Binding this target posed a problem of mixed chemistry. The target is a DUF1844 domain-containing protein from an unclassified member of Candidatus Omnitrophota, and the sequence shown may be one domain of it. The chosen site lay on helices and offered greasy and aromatic side chains next to charges of both signs. A binder had to cover the first without leaving the second unpaired or facing a like charge. The binder was an antibody Fv, with a heavy chain (HC) and a light chain (LC).

All structures here, and every gain, loss or null effect, are computational estimates, not measurements.

Target: MEASFSLFITGLMMEALLSLGELEHPVTHKKESNFQHAKLLIDTLEMLHKKTRNNLSKDEEEALNSVLYDLRMRFVSKVSEGDNK

Starting design: VH: DVQLQESGPSLVKPSQTLSLTCSVTGDTENLYLVSWIRKFPGNRLEYMGYVFDSGGAYYNPSLKSRISITRDTSKNQYYLDLNSVTTEDTATYYCANGELEYWGQGTLVTVSA VL: DIVLTQSPATLSVTPGNSVSLSCRASQSVGKNLHWYQQKSHESPRLLIKAASKLESGIPSRFSGSGSGTDFTLSINSVETEDFGMYFCQQSGKPPQTFGGGTKLEIK

Folding the sequences together gives this model.
Amino acid sequence: MEASFSLFITGLMMEALLSLGELEHPVTHKKESNFQHAKLLIDTLEMLHKKTRNNLSKDEEEALNSVLYDLRMRFVSKVSEGDNK
Amino acid sequence: DVQLQESGPSLVKPSQTLSLTCSVTGDTENLYLVSWIRKFPGNRLEYMGYVFDSGGAYYNPSLKSRISITRDTSKNQYYLDLNSVTTEDTATYYCANGELEYWGQGTLVTVSA
Amino acid sequence: DIVLTQSPATLSVTPGNSVSLSCRASQSVGKNLHWYQQKSHESPRLLIKAASKLESGIPSRFSGSGSGTDFTLSINSVETEDFGMYFCQQSGKPPQTFGGGTKLEIK
């Protein structure tokens, strides 16, 4: 396994999905949410997007855009569920 | 609950930039994303894009070269700029929250010489 | 882009009868399909999210079903305030897209 931008982004995405309660924690086997942490991970990916502007391959750019879109949509949905009884 | 309201010109000339403002009031603490949607004559709806809390935006590829969506969190205002408009951009423009649950009342923008 | 095809384009119904509206997606959207009502001169109103979840404040005569590519909005015992346009919308794959709508009108 070699280090790559795509692997790094995938790692952050998985951590965000865990924090959104979308995935069971591999140790506890429970879905738990920490929306503040999820938001931080999403904002970190956005910061990386800005810092890597014009330095990503087409595949890397598409992957990062897809991850950000998916996580933002999930975040909004999960926060709304908490507000809707 | 949140209330959204669109404002801006109702008439824009071809080749100009259409600029609209979405003003948001109410419980904005959990408003993380504002979307812009337009409805053309003939009942066709088009999702234009969004801006997220951190300032990151998503744009429909059909509009990507012409559209900009931004925000000013200190004013609870969200902005749509659409460059180089034509008569085909005549539509009612809406802002909405991220799950498209709360919508503004809409503002009709006519593009005409 | 995912194309959402709604049928029928127009549906005439006598109040008190039940109807079903169809939305077919050109690709699977999972359960990321949402239903809206829009009456003349009003903003769209979210009825059903995630294929089958009834939105707060929406009458129980509305229900949704389906997943993947085929979705149905059902209205049991249509009331006069139900006439208007109905749109489906998908959020499963960007860009988000809307169907062309079904007009529900009095027979």
């Amino acid at each position: 396994m070699e280090a790559s931008f795509s692997l790094f982004i995938t790692g952050l995405m998985m951590e965000a999905l865990l924090s959104l309660g979308e995935l069971e924690h591999p140790v506890t086997h429970k879905k738990e949410s920490n929306f503040q942490h999820a938001k931080l991970l999403i904002d970190t990916l956005e910061m990386l997007h800005k810092k890597t502007r014009n330095n990503l391959s087409k595949d890397e750019e598409e992957a990062l855009n897809s991850v950000l879109y998916d996580l933002r949509m999930r975040f909004v949905s999960k926060v709304s569920e908490g507000d809707n009884k | 609950d949140v209330q959204l309201q669109e404002s801006g010109p109702s008439l824009v000339k071809p080749s100009q930039t259409l600029s609209l403002t979405c003003s948001v009031t109410g419980d904005t603490e959990n408003l993380y994303l504002v979307s812009w949607i337009r409805k053309f004559p003939g009942n066709r709806l088009e999702y234009m894009g969004y801006v997220f809390d951190s300032g990151g935006a998503y744009y429909n590829p059909s509009l990507k070269s012409r559209i900009s969506i931004t925000r000013d969190t200190s004013k609870n205002q969200y902005y749509l700029d659409l460059n180089s408009v034509t008569t085909e951009d005549t539509a009612t423009y809406y802002c909405a929250n991220g799950e498209l649950e709360y919508w503004g009342q809409g503002t009709l923008v006519t593009v005409s010489a | 882009d995912i194309v959402l095809t709604q049928s029928p384009a127009t549906l005439s119904v006598t109040p008190g009868n039940s109807v079903s509206l169809s939305c077919r997606a050109s690709q699977s959207v999972g359960k990321n399909l949402h239903w809206y009502q829009q009456k003349s001169h009003e903003s769209p109103r979210l009825l059903i999210k995630a294929a089958s979840k009834l939105e707060s404040g929406i009458p129980s005569r509305f229900s949704g079903s389906g997943s993947g590519t085929d979705f149905t909005l059902s209205i049991n015992s249509v009331e006069t305030e139900d006439f208007g346009m109905y749109f489906c919308q998908q959020s499963g794959k960007p860009p988000q897209t809307f169907g062309g709508g079904t007009k529900l009108e009095i027979k």

Numbering ran sequentially along each chain, so antibody positions may differ from standard schemes. On the target, the site included Lys39, Ile42, Asp43, Glu46, Tyr69, Arg72, Met73, Phe75, Val76, Ser77, Val79 and Ser80. In the starting model, HC Tyr32, Leu33, Tyr50 and Phe52 supplied most of the nonpolar contact. HC Asp53 formed a salt bridge with target Lys39, HC Glu99 hydrogen-bonded to target Ser80, and LC Pro94 lay against target Tyr69. This design was the first incumbent.

## Variant 1: HC Tyr50Ala

The swap was predicted to weaken binding by a large margin, so the incumbent stayed. HC Tyr50, in CDR-H2, had packed against target Tyr69, Arg72 and Met73. With alanine, the model no longer placed the complex with confidence, so no new contacts could be read. The likely reason was the loss of a large aromatic side chain that the small methyl group could not replace.

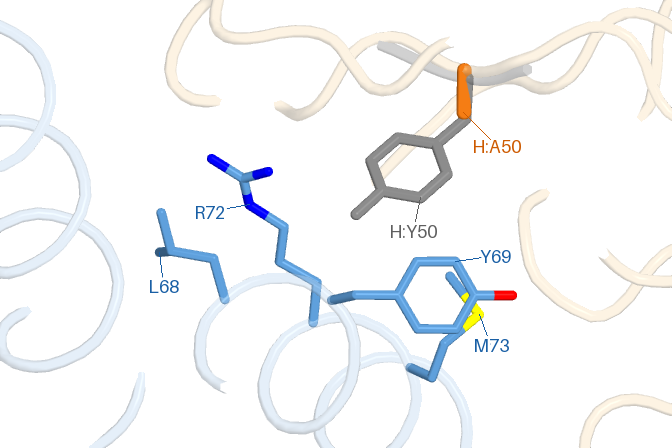
HC Tyr50Ala laid onto the earlier design's pose, with the old side chain gray, the new one orange and target Leu68, Tyr69, Arg72 and Met73 blue. Each close-up shows one of several predicted models, with close polar atoms joined by dashes; the text goes by what most predictions agree on, which may be fewer bonds.

## Variant 2: HC Tyr50Val + Gly56Pro

This pair underperformed the incumbent in silico, again by a wide margin, and was not kept. Both positions were in CDR-H2. Tyr50 had made the contacts described above, while Gly56 had only grazed target Glu46 and Arg72. The predicted placement was too uncertain to show what replaced them. Valine is greasy but has no ring, and proline is more rigid than glycine; either change might have contributed, and the pair could not separate them.

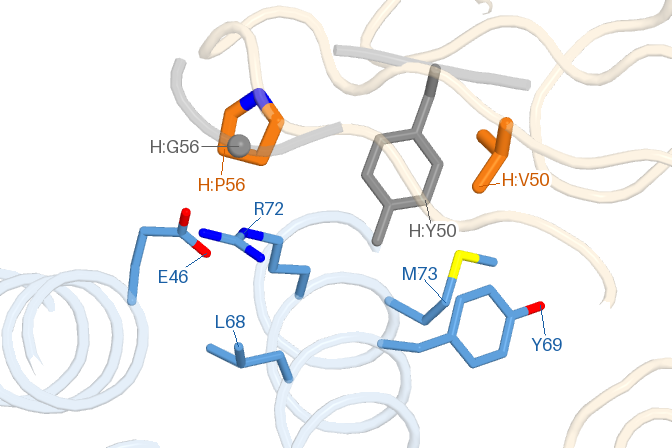
HC Tyr50Val and Gly56Pro, shown with target Glu46, Leu68, Tyr69, Arg72 and Met73.

## Variant 3: HC Asn30Arg + Phe52Glu

Predicted affinity was essentially unchanged, and the incumbent was retained. In CDR-H1, Asn30 had touched target Val79 and hydrogen-bonded to target Asp83; Arg30 kept only a marginal contact with target Ser80. In CDR-H2, Phe52 had packed on target Lys39, Ile42, Arg72 and Phe75. Glu52 instead formed a salt bridge with target Arg72, but sat near the like charge of target Asp43. The new ion pair may have offset the lost aromatic contact, though the pairing left each swap's own effect unknown.

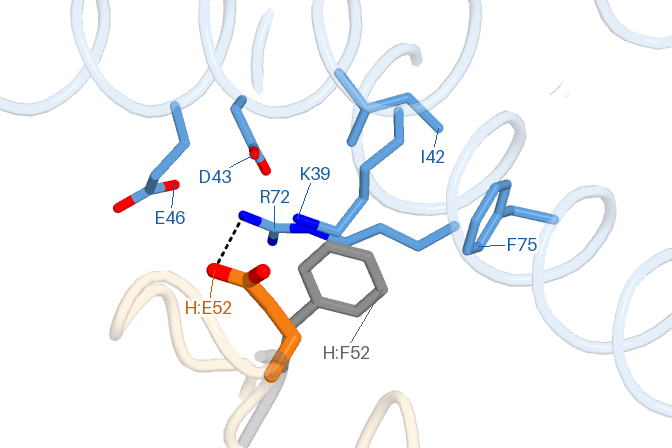
HC Phe52Glu, shown with target Lys39, Ile42, Asp43, Glu46, Arg72 and Phe75.

## Variant 4: HC Glu99Tyr

The predicted effect was neutral, and the incumbent remained in place. Glu99, in CDR-H3, had hydrogen-bonded to target Ser80. Tyr99 packed on target Ser77 instead, while the neighboring HC Glu101 picked up a hydrogen bond to Ser80. That substitution of one polar contact for another plausibly explained why so little changed. It also suggested that a negative charge at position 99 was not essential.

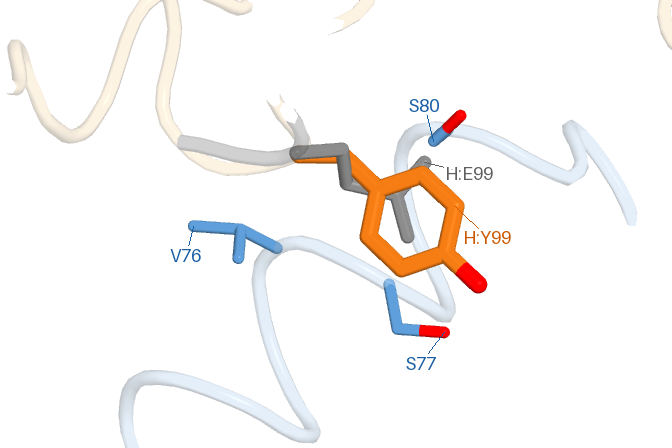
HC Glu99Tyr, shown with target Val76, Ser77 and Ser80.

## Variant 5: HC Ser54Arg + Gly56Pro

A large predicted loss followed, and neither swap was carried forward. Ser54 and Gly56, both in CDR-H2, had made only slight contact with the target: Ser54 near Asp43, Glu46 and Lys50, and Gly56 near Glu46 and Arg72. Arginine could in principle have paired with the acidic residues, but no trustworthy pose emerged to show that it did. Added bulk or rigidity in this loop might have been the cause, with the two swaps inseparable.

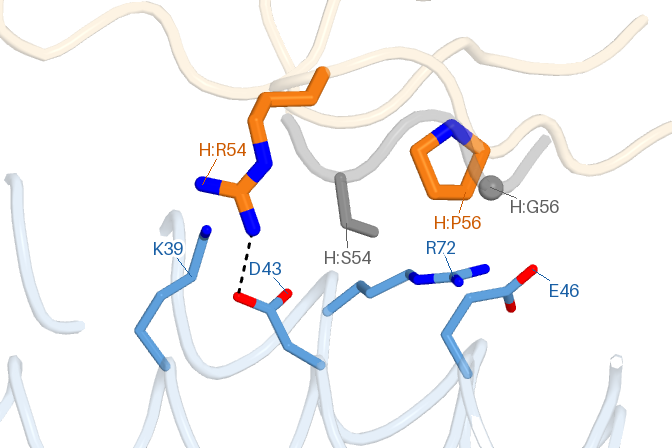
HC Ser54Arg and Gly56Pro, shown with target Lys39, Asp43, Glu46 and Arg72.

## Variant 6: HC Gly98Lys

In silico, the variant fell far behind the incumbent, which was kept. Gly98, in CDR-H3, had made only marginal contact with target Val76. Lysine replaced a residue without a side chain with a long, charged one beside a nonpolar neighbor, a plausible source of the loss. The modelled complex was too uncertain to reveal where the lysine went.

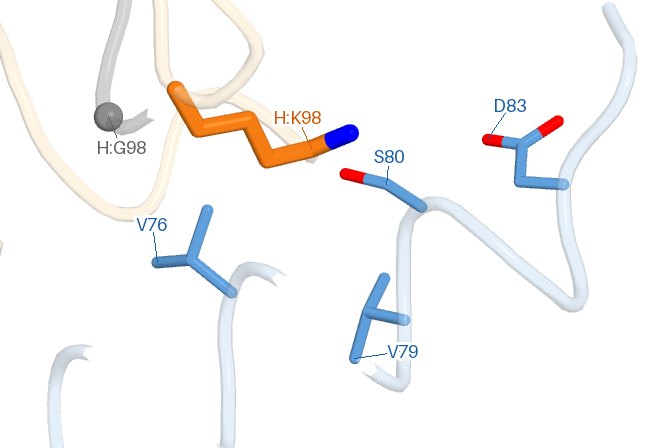
HC Gly98Lys, shown with target Val76, Val79, Ser80 and Asp83.

## Variant 7: HC Gly56Arg

Binding was predicted to weaken greatly, and the incumbent held. This variant tested CDR-H2 position 56 on its own. Glycine had lightly touched target Glu46 and Arg72, so arginine brought a possible partner for the first and a like charge for the second. No confident arrangement was predicted. The simplest inference was that the position had little room for a large side chain.

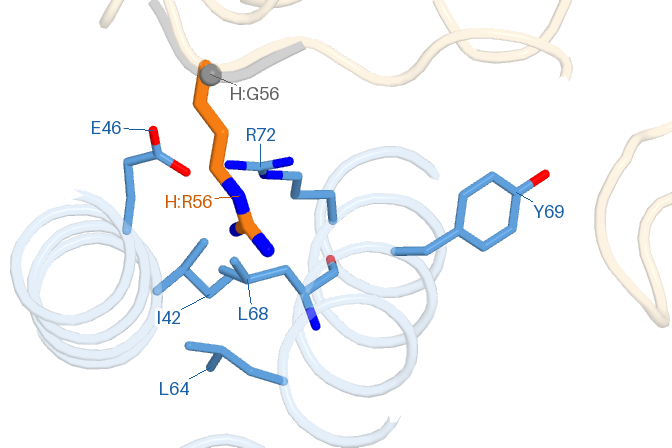
HC Gly56Arg laid onto the earlier design's pose, shown with target Ile42, Glu46, Leu64, Leu68, Tyr69 and Arg72.

## Variant 8: HC Tyr32Arg + Phe52Ile

The predicted effect was strongly negative, and both original residues stayed. Tyr32, in CDR-H1, had packed on target Lys39, Phe75 and Val79, while Phe52, in CDR-H2, had covered Lys39, Ile42, Arg72 and Phe75. The pair removed two aromatic rings at once and placed a positive charge where target Lys39 had been a neighbor. Either could have hurt, but the complex was not modelled reliably enough to assign blame.

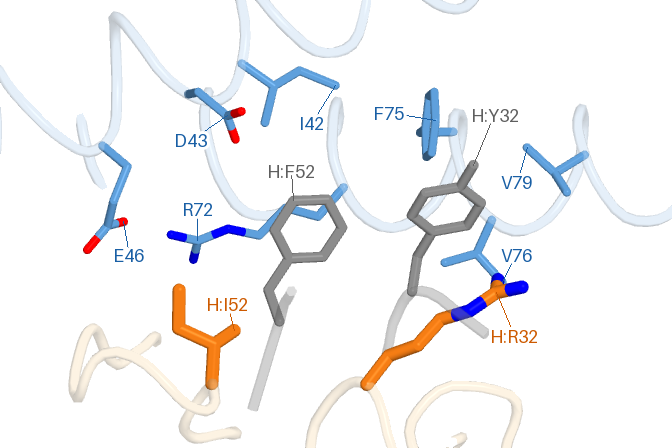
HC Tyr32Arg and Phe52Ile, shown with target Ile42, Asp43, Glu46, Arg72, Phe75, Val76 and Val79.

## Variant 9: HC Asp53Trp

This single swap brought a large predicted loss of affinity, leaving the incumbent unchanged. Asp53, in CDR-H2, had packed on target Lys39 and formed a salt bridge with it. Tryptophan is aromatic but uncharged, so it could not replace that ion pair, and it is also much larger. Either property may explain the result; the model gave no dependable contacts for Trp53.

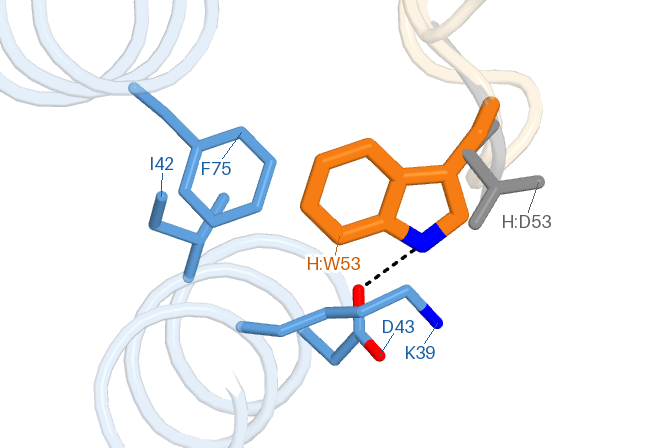
HC Asp53Trp, shown with target Lys39, Ile42, Asp43 and Phe75.

## Variant 10: HC Asn30Thr

The swap left predicted affinity about where it was, and the incumbent stayed. In CDR-H1, Asn30 had packed on target Val79 and hydrogen-bonded to target Asp83, whereas Thr30 only brushed Asp83. HC Leu33 also lost its contact with target Met73. That these losses cost little suggested that the Asn30 contacts contributed only modestly to the prediction.

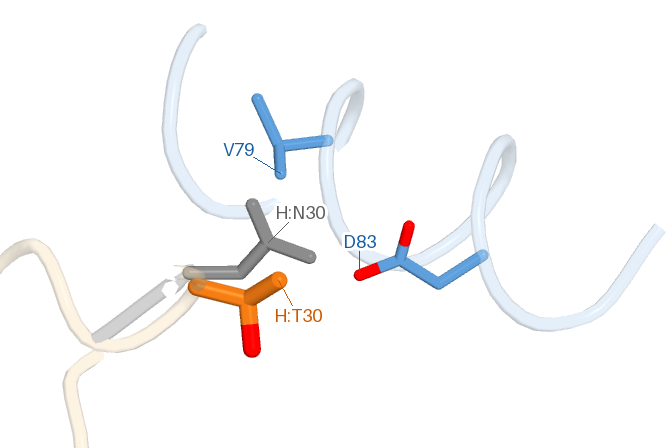
HC Asn30Thr, shown with target Val79 and Asp83.

## Variant 11: HC Glu99Leu + LC Pro94Ala

The pair outperformed the incumbent in silico and replaced it. In CDR-H3, Glu99 had hydrogen-bonded to target Ser80; Leu99 packed on target Val76 and Ser77. In CDR-L3, Ala94 kept the contact with target Tyr69 that Pro94 had made. Leucine's nonpolar match to Val76 was a reasonable explanation, but the proline swap was not tested separately. The gain came even though HC Asp53 lost its packing on target Lys39 and moved near the like charge of target Asp43.

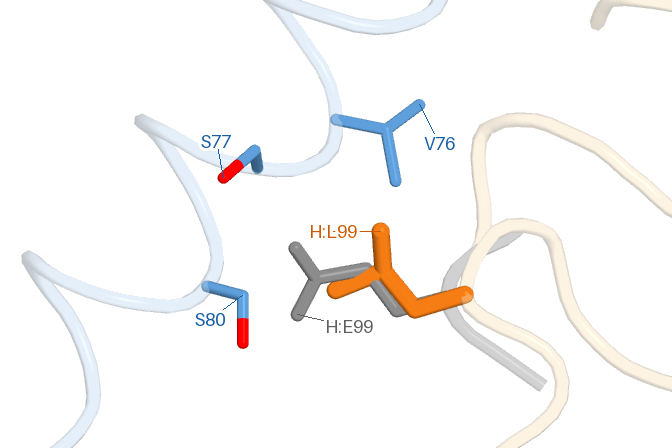
HC Glu99Leu, shown with target Val76, Ser77 and Ser80.

## Variant 12: HC Leu33Met

Tested on the new incumbent, this swap was predicted to strengthen binding, and it was carried forward. Leu33, in CDR-H1, had packed on target Met73 and Val76. Met33 kept both contacts and added target Arg72, while HC Tyr50 gave up its contact with Met73. Methionine's longer, flexible, nonpolar side chain probably suited this stretch by reaching further without introducing charge.

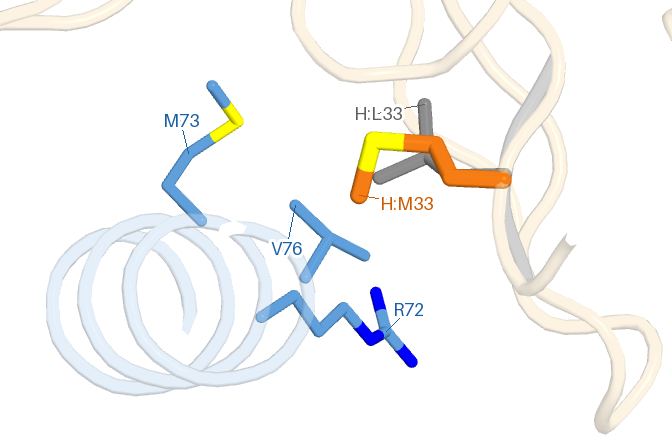
HC Leu33Met, shown with target Arg72, Met73 and Val76.

## Variant 13: LC Ser91Thr

No meaningful change was predicted, so LC Ser91 remained in the incumbent. This CDR-L3 residue used its backbone to hydrogen-bond to target Tyr69, and Thr91 preserved that bond. Threonine also packed on target Met73, and LC Lys53 gained a salt bridge with target Glu81. Why these additions brought no predicted benefit was not clear from the contacts.

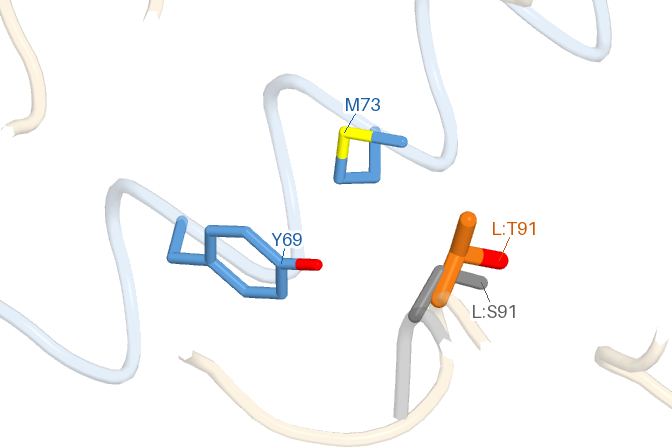
LC Ser91Thr, shown with target Tyr69 and Met73.

## Variant 14: HC Phe52Trp + LC Ser91Asp

Predicted affinity increased, and both swaps entered the incumbent. In CDR-H2, Phe52 had packed on target Lys39, Arg72 and Phe75. Trp52 kept Arg72 and Phe75, added Ile42 and hydrogen-bonded to target Asp43. HC Asp53 regained its packing on Lys39, and HC Ser54 gained a hydrogen bond to Asp43. In CDR-L3, Asp91 kept the backbone hydrogen bond to target Tyr69 and packed on Met73. Tryptophan's larger aromatic surface and polar ring NH offered a likely reason, although the pair did not isolate it.

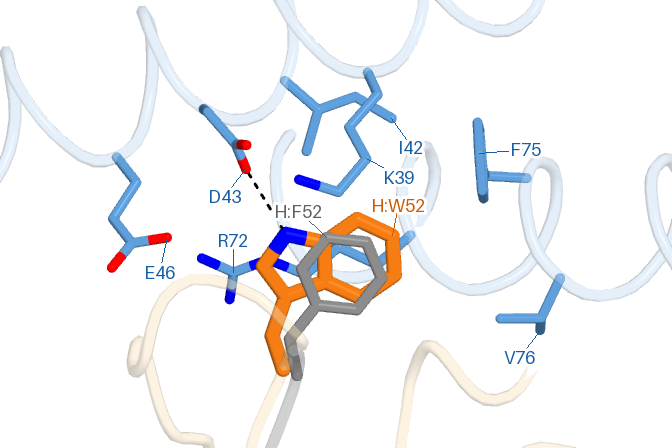
HC Phe52Trp, shown with target Lys39, Ile42, Asp43, Glu46, Arg72, Phe75 and Val76.

## Variant 15: HC Trp52Glu

With LC Asp91 still present, this swap produced a clear predicted loss, and Trp52 was kept. Glu52 formed a salt bridge with target Arg72 but gave up the contacts with Ile42 and Phe75 and lay near the like charge of target Asp43. HC Tyr32, Met33 and Tyr50 each lost a contact as well. One ion pair apparently did not repay the loss of the aromatic side chain. The result supported a useful role for Trp52 in this background.

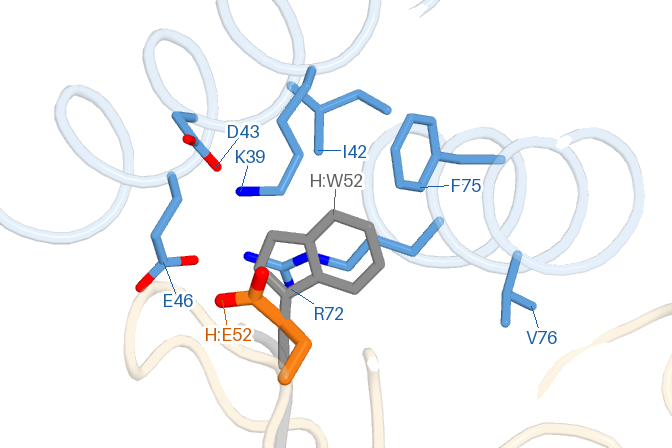
HC Trp52Glu, shown with target Lys39, Ile42, Asp43, Glu46, Arg72, Phe75 and Val76.

## Variant 16: HC Trp52Asp + Gly98Ile

This pair was predicted to bind far more weakly than the incumbent, which was retained. In CDR-H2, Asp52 made a salt bridge with target Arg72 but lost Trp52's packing and its hydrogen bond to Asp43. In CDR-H3, Ile98 packed on target Met73 and Val76, where Gly98 had made only slight contact. Those nonpolar contacts did not rescue the design. Loss of the tryptophan probably contributed, but the share due to Ile98 remained unknown.

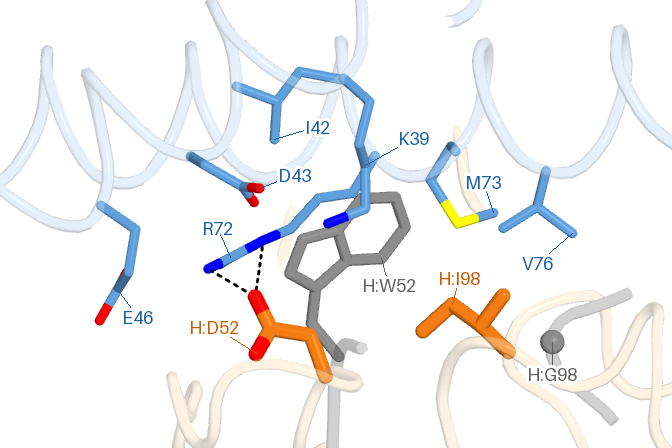
HC Trp52Asp and Gly98Ile, shown with target Lys39, Ile42, Asp43, Glu46, Arg72, Met73 and Val76.

## The final design

The last incumbent was the best design overall, with a large predicted gain over the start. It carried HC Leu33Met, Phe52Trp and Glu99Leu, plus LC Ser91Asp and Pro94Ala.

Final design: VH: DVQLQESGPSLVKPSQTLSLTCSVTGDTENLYMVSWIRKFPGNRLEYMGYVWDSGGAYYNPSLKSRISITRDTSKNQYYLDLNSVTTEDTATYYCANGLLEYWGQGTLVTVSA VL: DIVLTQSPATLSVTPGNSVSLSCRASQSVGKNLHWYQQKSHESPRLLIKAASKLESGIPSRFSGSGSGTDFTLSINSVETEDFGMYFCQQDGKAPQTFGGGTKLEIK

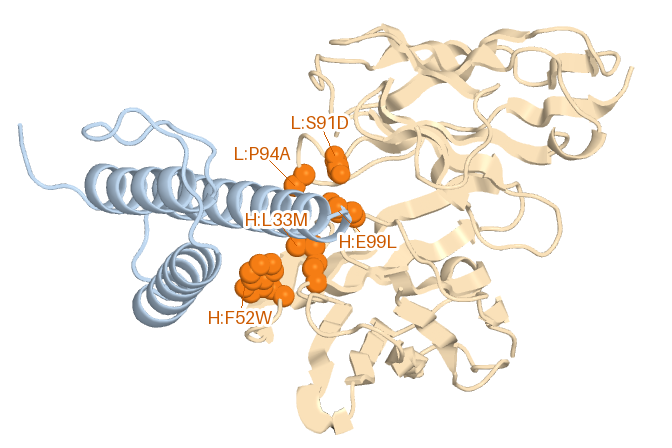
The whole final complex, with the target pale blue, the binder pale orange and the side chains that differ from the start shown as orange spheres.

## What this target wants from a binder

The predictions favored a broad nonpolar and aromatic surface with a few well-placed polar contacts. HC Tyr50 was best left as tyrosine, against target Tyr69 and Arg72. At HC 52, a large aromatic was favored, with tryptophan in the best design. Acidic replacements could pair with target Arg72, but never improved the prediction and sat uneasily near target Asp43.

HC 33 favored a long, flexible nonpolar side chain, and methionine beat leucine in a direct test. HC 99 appeared to suit leucine beside target Val76 and Ser77, though that gain was shared with LC Pro94Ala. HC Asp53 was worth keeping for its salt bridge with target Lys39. HC Tyr32 also looked worth keeping, but it was changed only in a pair.

HC Gly56 and Gly98 were best left alone: arginine at 56 and lysine at 98 each caused large predicted losses by themselves. HC 30 tolerated change without reward. At LC 91, the backbone hydrogen bond to target Tyr69 survived every swap tried; threonine added nothing, and aspartate's own contribution remained unresolved.